The starting design was a helical minibinder of 90 residues, lying across the β-strands of a bacterial DUF503 domain-containing protein.

Target sequence: MLVAVLIAELLFPDAASLKDKRRRLSGLVARIRANYPVSVAEVGGQDLWQRGTVGAALVTTDGRLARSMLDRIAGGIGRDGEVELLSSRVEFFYPEGSETE

Starting design: MSKEEKELRRLKNKAFKKIFENWKKAGKSNKDIAKVLLWAILIARIIEEAPVSNKLKKKLYKKLEASGKSLKGVKDFFDEALEEIAEYLQ

Predicted complex (target, then binder):
């Protein structure tokens, strides 16, 4: 059993306002939620018009499928014309094995 | 890795483990567990990257563990953690 998490840092280079950024980010989140069996949330740079953070997560026993799915999500973000993917990373958390350092 | 860094990592991982175990025992779906842990992991990254004392980071990780009883609790703590960090940096 593992938790797989994608953290994606985004740039919105031509955002005209915070409202515009929020609209674009909200649309991206909704698209991911509709197309993938993941929990997805927006975590924004609260004082930045042109930056935002999106996270997506799932609990699974199949780490290879989870990695493939999260990589596909990141790729889709990178092809979105209204956002630039600055970085992405996938992290795994293993509840049974994460108690010690 | 320093002794303090190891302790901070242990507190972080303990928070995730306790939230996971409690929600699993409560019969929550994997979808619900993923949602609460997504928020917890995002908060933990903010704590880790914040230019604040290790004393405050330890306090925030313990509060993170406690906040995870509900999705509302962890979302509310997200705002509280940002406020505490901002206050420290003033």
């Amino acid at each position: 059993m593992l938790v797989a998490v994608l953290i994606a840092e985004l740039l919105f280079p031509d955002a005209a306002s915070l409202k515009d950024k929020r609209r674009r980010l909200s649309g991206l989140v909704a698209r991911i939620r509709a197309n993938y069996p993941v929990s997805v949330a927006e975590v924004g740079g609260q004082d930045l018009w042109q930056r935002g953070t999106v996270g997506a997560a799932l609990v699974t026993t199949d780490g290879r499928l989870a990695r493939s799915m999260l990589d596909r999500i990141a790729g889709g973000i990178g092809r979105d014309g209204e956002v630039e993917l600055l970085s992405s990373r996938v992290e795994f958390f293993y509840p049974e094995g994460s108690e010690t350092e | 890795m320093s002794k303090e860094e190891k302790e901070l990592r242990r507190l972080k991982n303990k928070a995730f483990k306790k939230i996971f175990e409690n929600w699993k025992k409560a019969g929550k779906s994997n979808k619900d567990i993923a949602k609460v842990l997504l928020w917890a992991i995002l908060i933990a990254r903010i704590i880790e990257e914040a230019p604040v004392s290790n004393k405050l980071k330890k306090k925030l990780y313990k509060k993170l563990e406690a906040s995870g009883k509900s999705l509302k609790g962890v979302k509310d703590f997200f705002d509280e953690a940002l406020e505490e960090i901002a206050e420290y940096l003033q």

Helix 2 supplied most of the interface, from Ile33 and Ala34 against target residues 57 to 59 to Arg45 in a salt bridge with target Glu91. Helix 1 added Phe16 and Phe20, and helix 4 added Phe78. Every structure and effect on binding here came from computation, not experiment.

The first mutant combined p.Arg9Asn and p.Arg45Ser. Arg9 had only grazed target Glu101, while Arg45, besides pairing with Glu91, lay against target Ile7 and near Arg89. With these changes, the binder was predicted to grip the target worse than its parent, the best design so far. No reliable pose emerged. The missing salt bridge was a plausible cause, though neither change was tested alone.

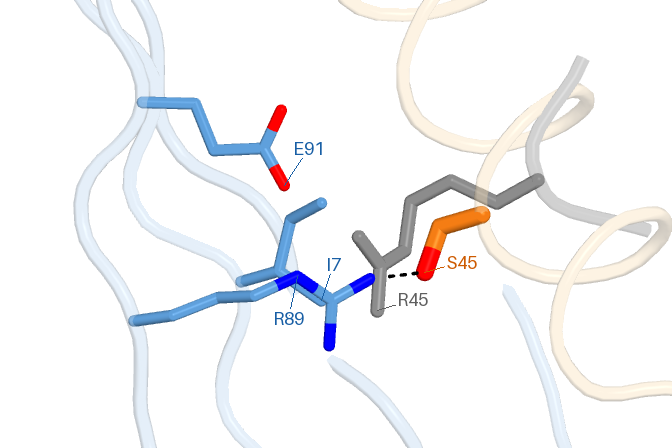
p.Arg45Ser near target Ile7, Arg89 and Glu91, with the old side chain gray, the new one orange and target residues blue. Each close-up shows one of several predicted models, with close polar atoms joined by dashes; the text follows the consensus of the predictions, so the two can differ.

Next came p.Asn30Glu and p.Ala34Leu. Asn30 had touched target Val59, and Ala34 target Ala57 and Leu58. Modeling suggested that the binder lost affinity. It could not be placed with confidence; perhaps leucine was too bulky for so close an approach, or glutamate's charge suited the nonpolar valine poorly.

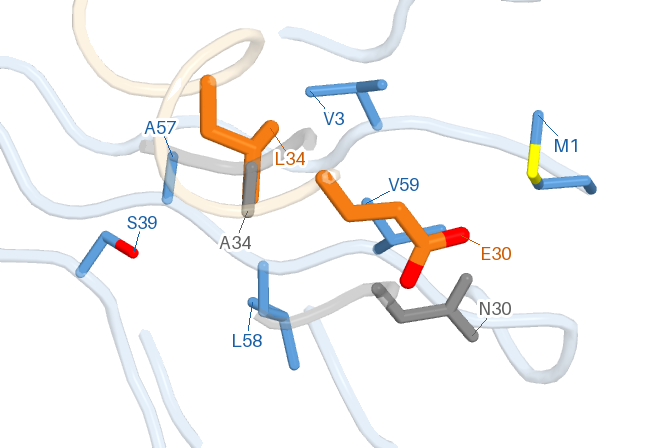
p.Ala34Leu and p.Asn30Glu with target Met1, Val3, Ser39, Ala57, Leu58 and Val59.

The change p.Lys35Leu replaced a helix 2 lysine resting on target Ser39. Introduced into the binder, it gave a greatly improved predicted affinity, and this mutant became the parent. Leu35 kept the contact, and binder Trp39 now reached target Val43. Leucine probably covered this spot without the cost of partly burying a charge.

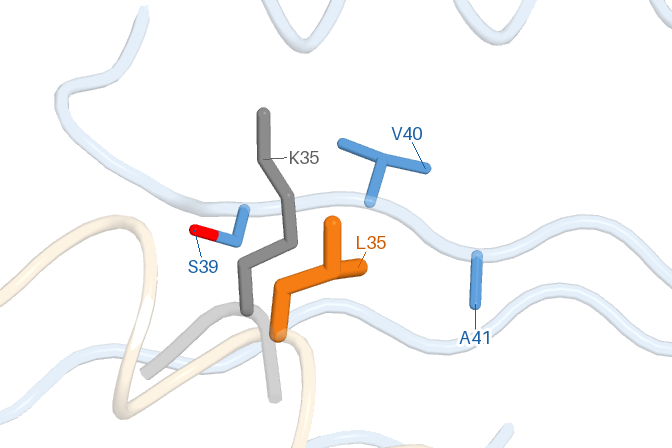
p.Lys35Leu with target Ser39, Val40 and Ala41.

In helix 1, p.Arg9Lys altered a residue with no lasting target contact. My read of the prediction was that it probably made no real difference, and the parent stayed. Lysine preserved the charge and likewise found no steady partner.

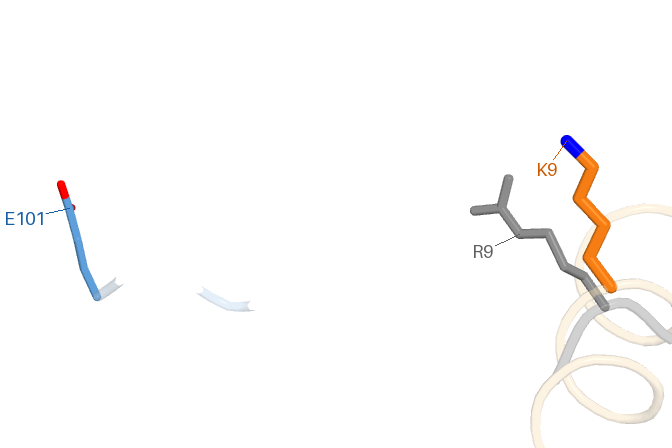
p.Arg9Lys with target Glu101.

Further along that helix, p.Phe16Leu removed a ring that had leaned on target Phe93. With it, the binder was expected to grip better, and the change was kept. Leu16 still met Phe93. Binder Phe20 and Leu37 gained contact with target Val3, and Leu42 with target Val43, while Leu38 left target Val40, Ala41 and Ala56. The smaller side chain may have let the helices settle differently.

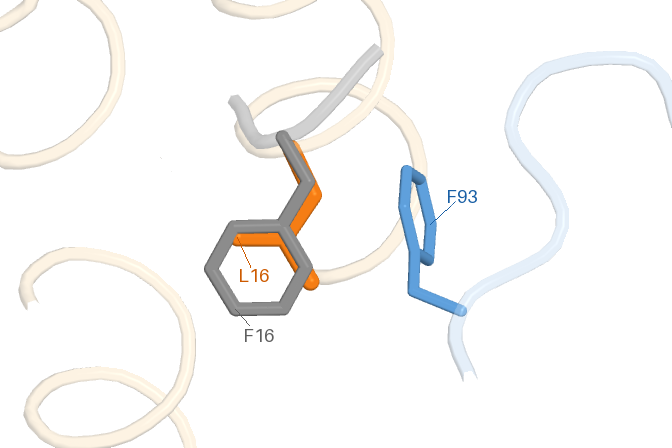
p.Phe16Leu with target Phe93.

The changes p.Ala34Gln and p.Leu38Ser put polar groups where Ala34 had met target Ala57 and Leu58, and Leu38 target Gly55. Modeling suggested a large loss of affinity and gave no dependable pose. Glutamine may have crowded the strand, or serine left a nonpolar patch uncovered; the two effects could not be separated.

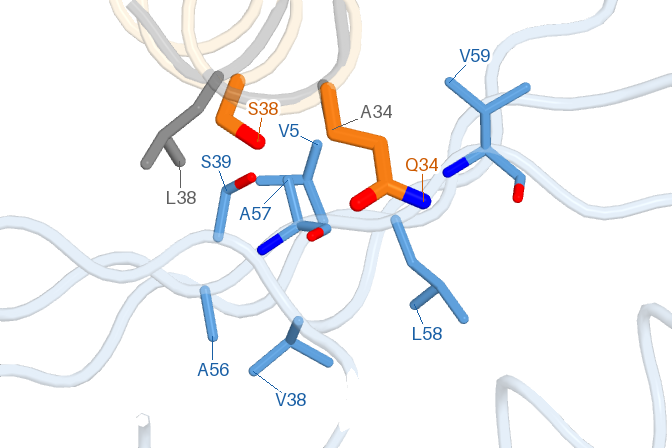
p.Leu38Ser and p.Ala34Gln, laid onto the parent's pose, with target Val5, Val38, Ser39, Ala56, Ala57, Leu58 and Val59.

Another mutant paired p.Leu37Met with p.Phe78Gln. In the parent, Leu37 touched target Val3, and Phe78 target Gly44. Together they improved the computed affinity, and both were carried forward. Met37 spanned target Val3 and Phe93, while Gln78 hydrogen-bonded to the backbone of target Val43. Methionine's flexible reach, the new polar bond or both could have helped.

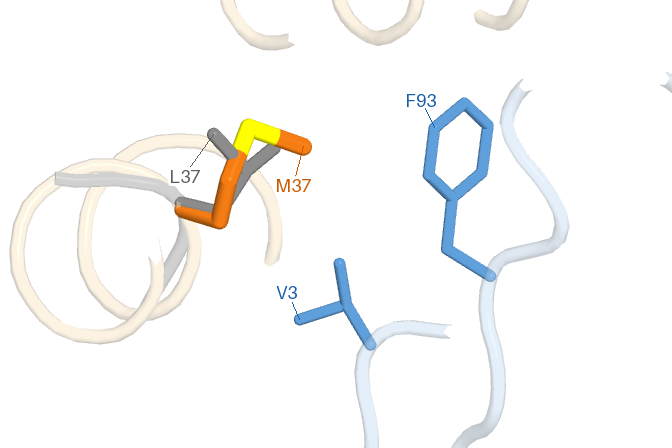
p.Leu37Met with target Val3 and Phe93.

Then came p.Phe20Ser and p.Leu38Arg. Phe20 had covered target Met1, Val3 and Pro95, and Leu38 target Val43 and Gly55. I read the prediction as a probable large loss in affinity. No trustworthy arrangement was found, but stripping a ring from one nonpolar patch and pushing a charge into another could each have been costly.

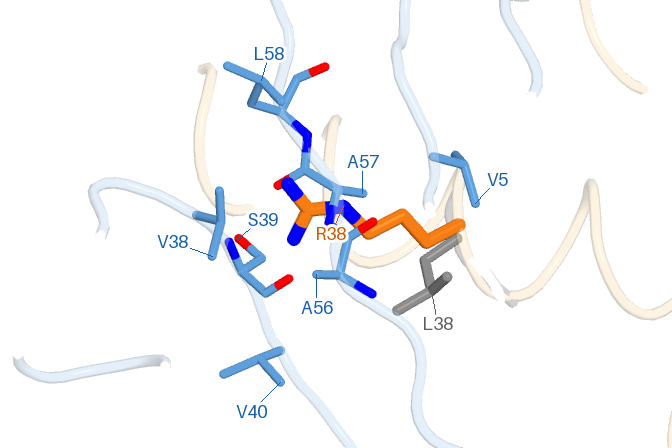
p.Leu38Arg, laid onto the parent's pose, with target Val5, Val38, Ser39, Val40, Ala56, Ala57 and Leu58.

The change p.Ile33Tyr enlarged a helix 2 residue seated on target Val59. With it, the modelled binder gripped far worse. Tyr33 touched both Val59 and Val3 of the target, but binder Phe20 lost its contact with Val3. The bulky ring may have disturbed packing that isoleucine accommodated.

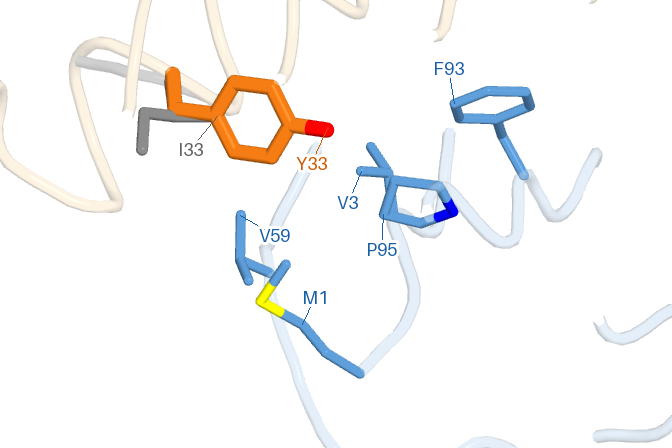
p.Ile33Tyr with target Met1, Val3, Val59, Phe93 and Pro95.

With p.Trp39Lys, a flexible, charged chain replaced the ring lying against target Val43. Modeling suggested that affinity fell. Lys39 formed a hydrogen bond to that valine's backbone, while binder Gln78 lost its own. The mutant apparently traded one bond for another and gave up aromatic packing as well.

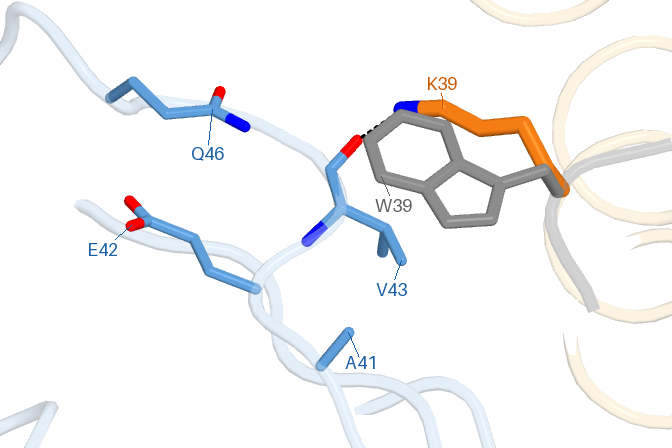
p.Trp39Lys with target Ala41, Glu42, Val43 and Gln46.

The change p.Phe20Tyr added a hydroxyl to the ring over target Met1, Val3 and Pro95. Predicted affinity was conserved, and the parent was retained. Tyr20 kept Val3 and Pro95 but not Met1, suggesting that a ring over those two residues did most of the work.

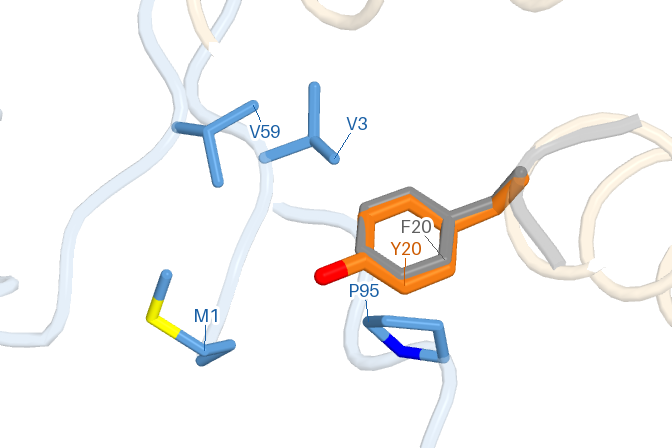
p.Phe20Tyr with target Met1, Val3, Val59 and Pro95.

Next, p.Leu16Met and p.Met37Val altered two residues that shared target Phe93, with Met37 also touching target Val3. My read of the model was a probable loss in affinity. Met16 stayed on Phe93 and binder Phe20 joined it, but Val37 reached only Val3. Valine's shortness and weaker preference for helices may have mattered, although position 16 could also have contributed.

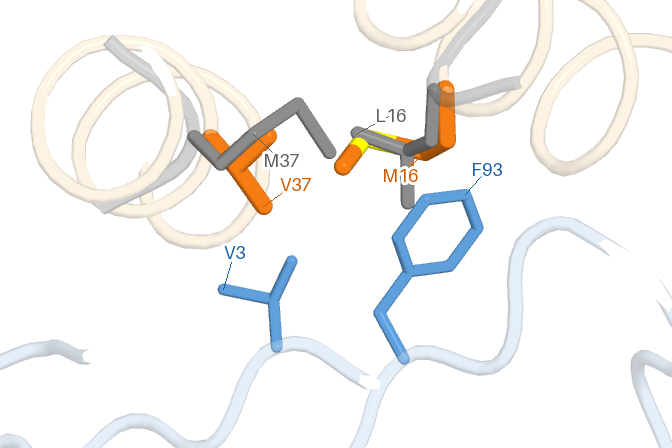
p.Met37Val and p.Leu16Met with target Val3 and Phe93.

The pair p.Leu16Ala and p.Leu42Met replaced one leucine on target Phe93 and another on target Ile7 and Val43. This binder was predicted to grip about the same, so neither change was kept. Ala16 still touched Phe93, Met42 added target Thr53, and binder Trp39 added target Glu42. Both changes may have been neutral, or their effects may have cancelled.

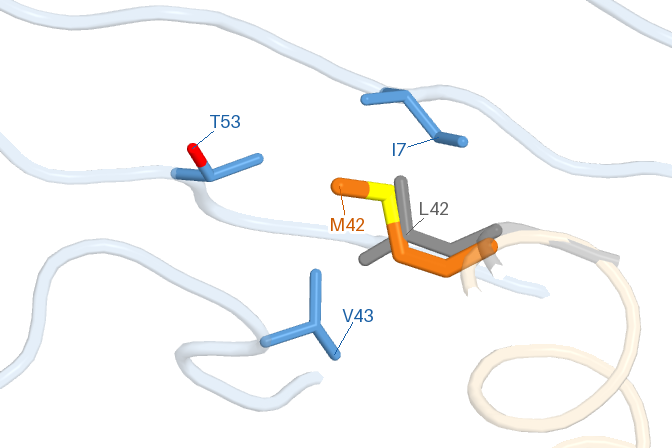
p.Leu42Met with target Ile7, Val43 and Thr53.

Another helix 2 mutant carried p.Leu42Tyr and p.Glu49Ala. Leu42 had rested on target Ile7 and Val43, while Glu49 merely brushed target Arg89. Modeling suggested a gain in affinity, making this the parent. Tyr42 kept leucine's contacts and added target Gly44 and Thr53; Ala49 had no stable partner. Binder Trp39 gained target Ala41 and Glu42, though binder Glu21 came near the like-charged target Glu96. Broader coverage of the strands was a plausible reason, but tyrosine was not tested alone.

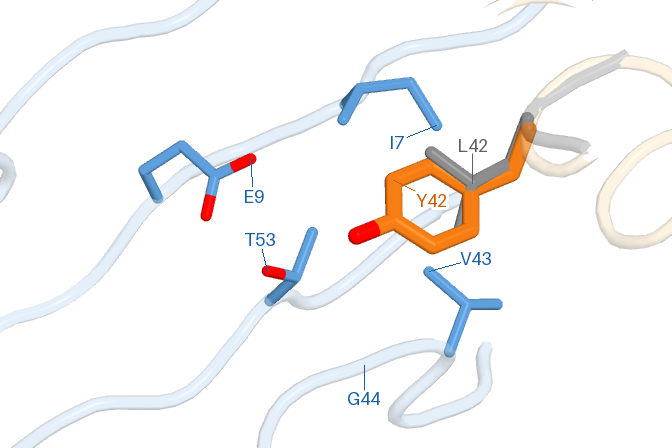
p.Leu42Tyr with target Ile7, Glu9, Val43, Gly44 and Thr53.

The change p.Ile33Tyr then recurred in this parent, where Ile33 still sat on target Val59. It compromised the predicted affinity. Tyr33 held Val59 while binder Phe20 lost it, again suggesting competition between the rings. The loss came even though binder Lys24 formed a salt bridge with target Glu96 and Glu21 no longer lay close to that charge.

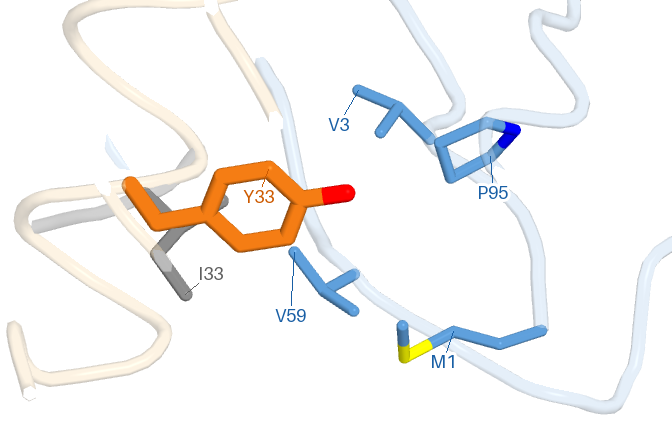
p.Ile33Tyr with target Met1, Val3, Val59 and Pro95.

The changes p.Asn30Leu and p.Ala49Glu replaced an asparagine on target Val59 and an alanine with no steady contact. I read the prediction as probably no real difference, and the parent stood. Leu30 stayed on Val59 and Glu49 formed a salt bridge with target Arg89, while binder Tyr42 lost target Gly44. Salt bridges exposed to water often add little, which may have applied here.

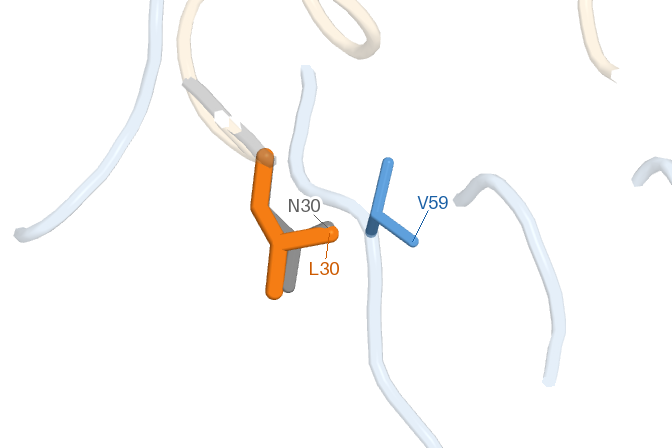
p.Asn30Leu with target Val59.

The best design overall therefore carried p.Phe16Leu, p.Lys35Leu, p.Leu37Met, p.Leu42Tyr, p.Glu49Ala and p.Phe78Gln. Its interface was modelled with confidence, and it was predicted to bind far better than the start.

Final design: MSKEEKELRRLKNKALKKIFENWKKAGKSNKDIALVMLWAIYIARIIEAAPVSNKLKKKLYKKLEASGKSLKGVKDFQDEALEEIAEYLQ

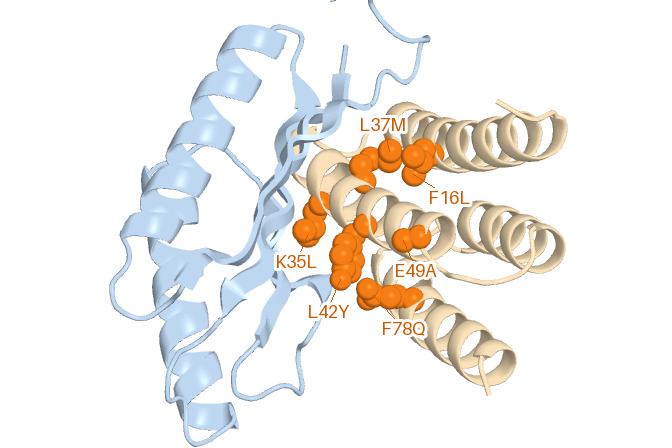
The final complex, with the target pale blue, the binder pale orange and side chains that differ from the start as orange spheres.

The predictions favored a largely nonpolar helix 2 face on the target's strands. Single changes supported leucine over lysine at binder position 35, tryptophan over lysine at 39 and isoleucine over tyrosine at 33. In helix 1, they favored leucine over phenylalanine at 16, against target Phe93, and accepted either phenylalanine or tyrosine at 20, over target Val3 and Pro95.

Paired changes gave less direct support for the binder's small Ala34, long Met37, nonpolar Leu38 and broad Tyr42, along with two polar anchors: Arg45 to target Glu91, and Gln78 to the backbone of target Val43. The predictions argued against a bulky ring at 33, larger side chains at 34, and charged or small polar residues in place of the nonpolar ones covering the strands.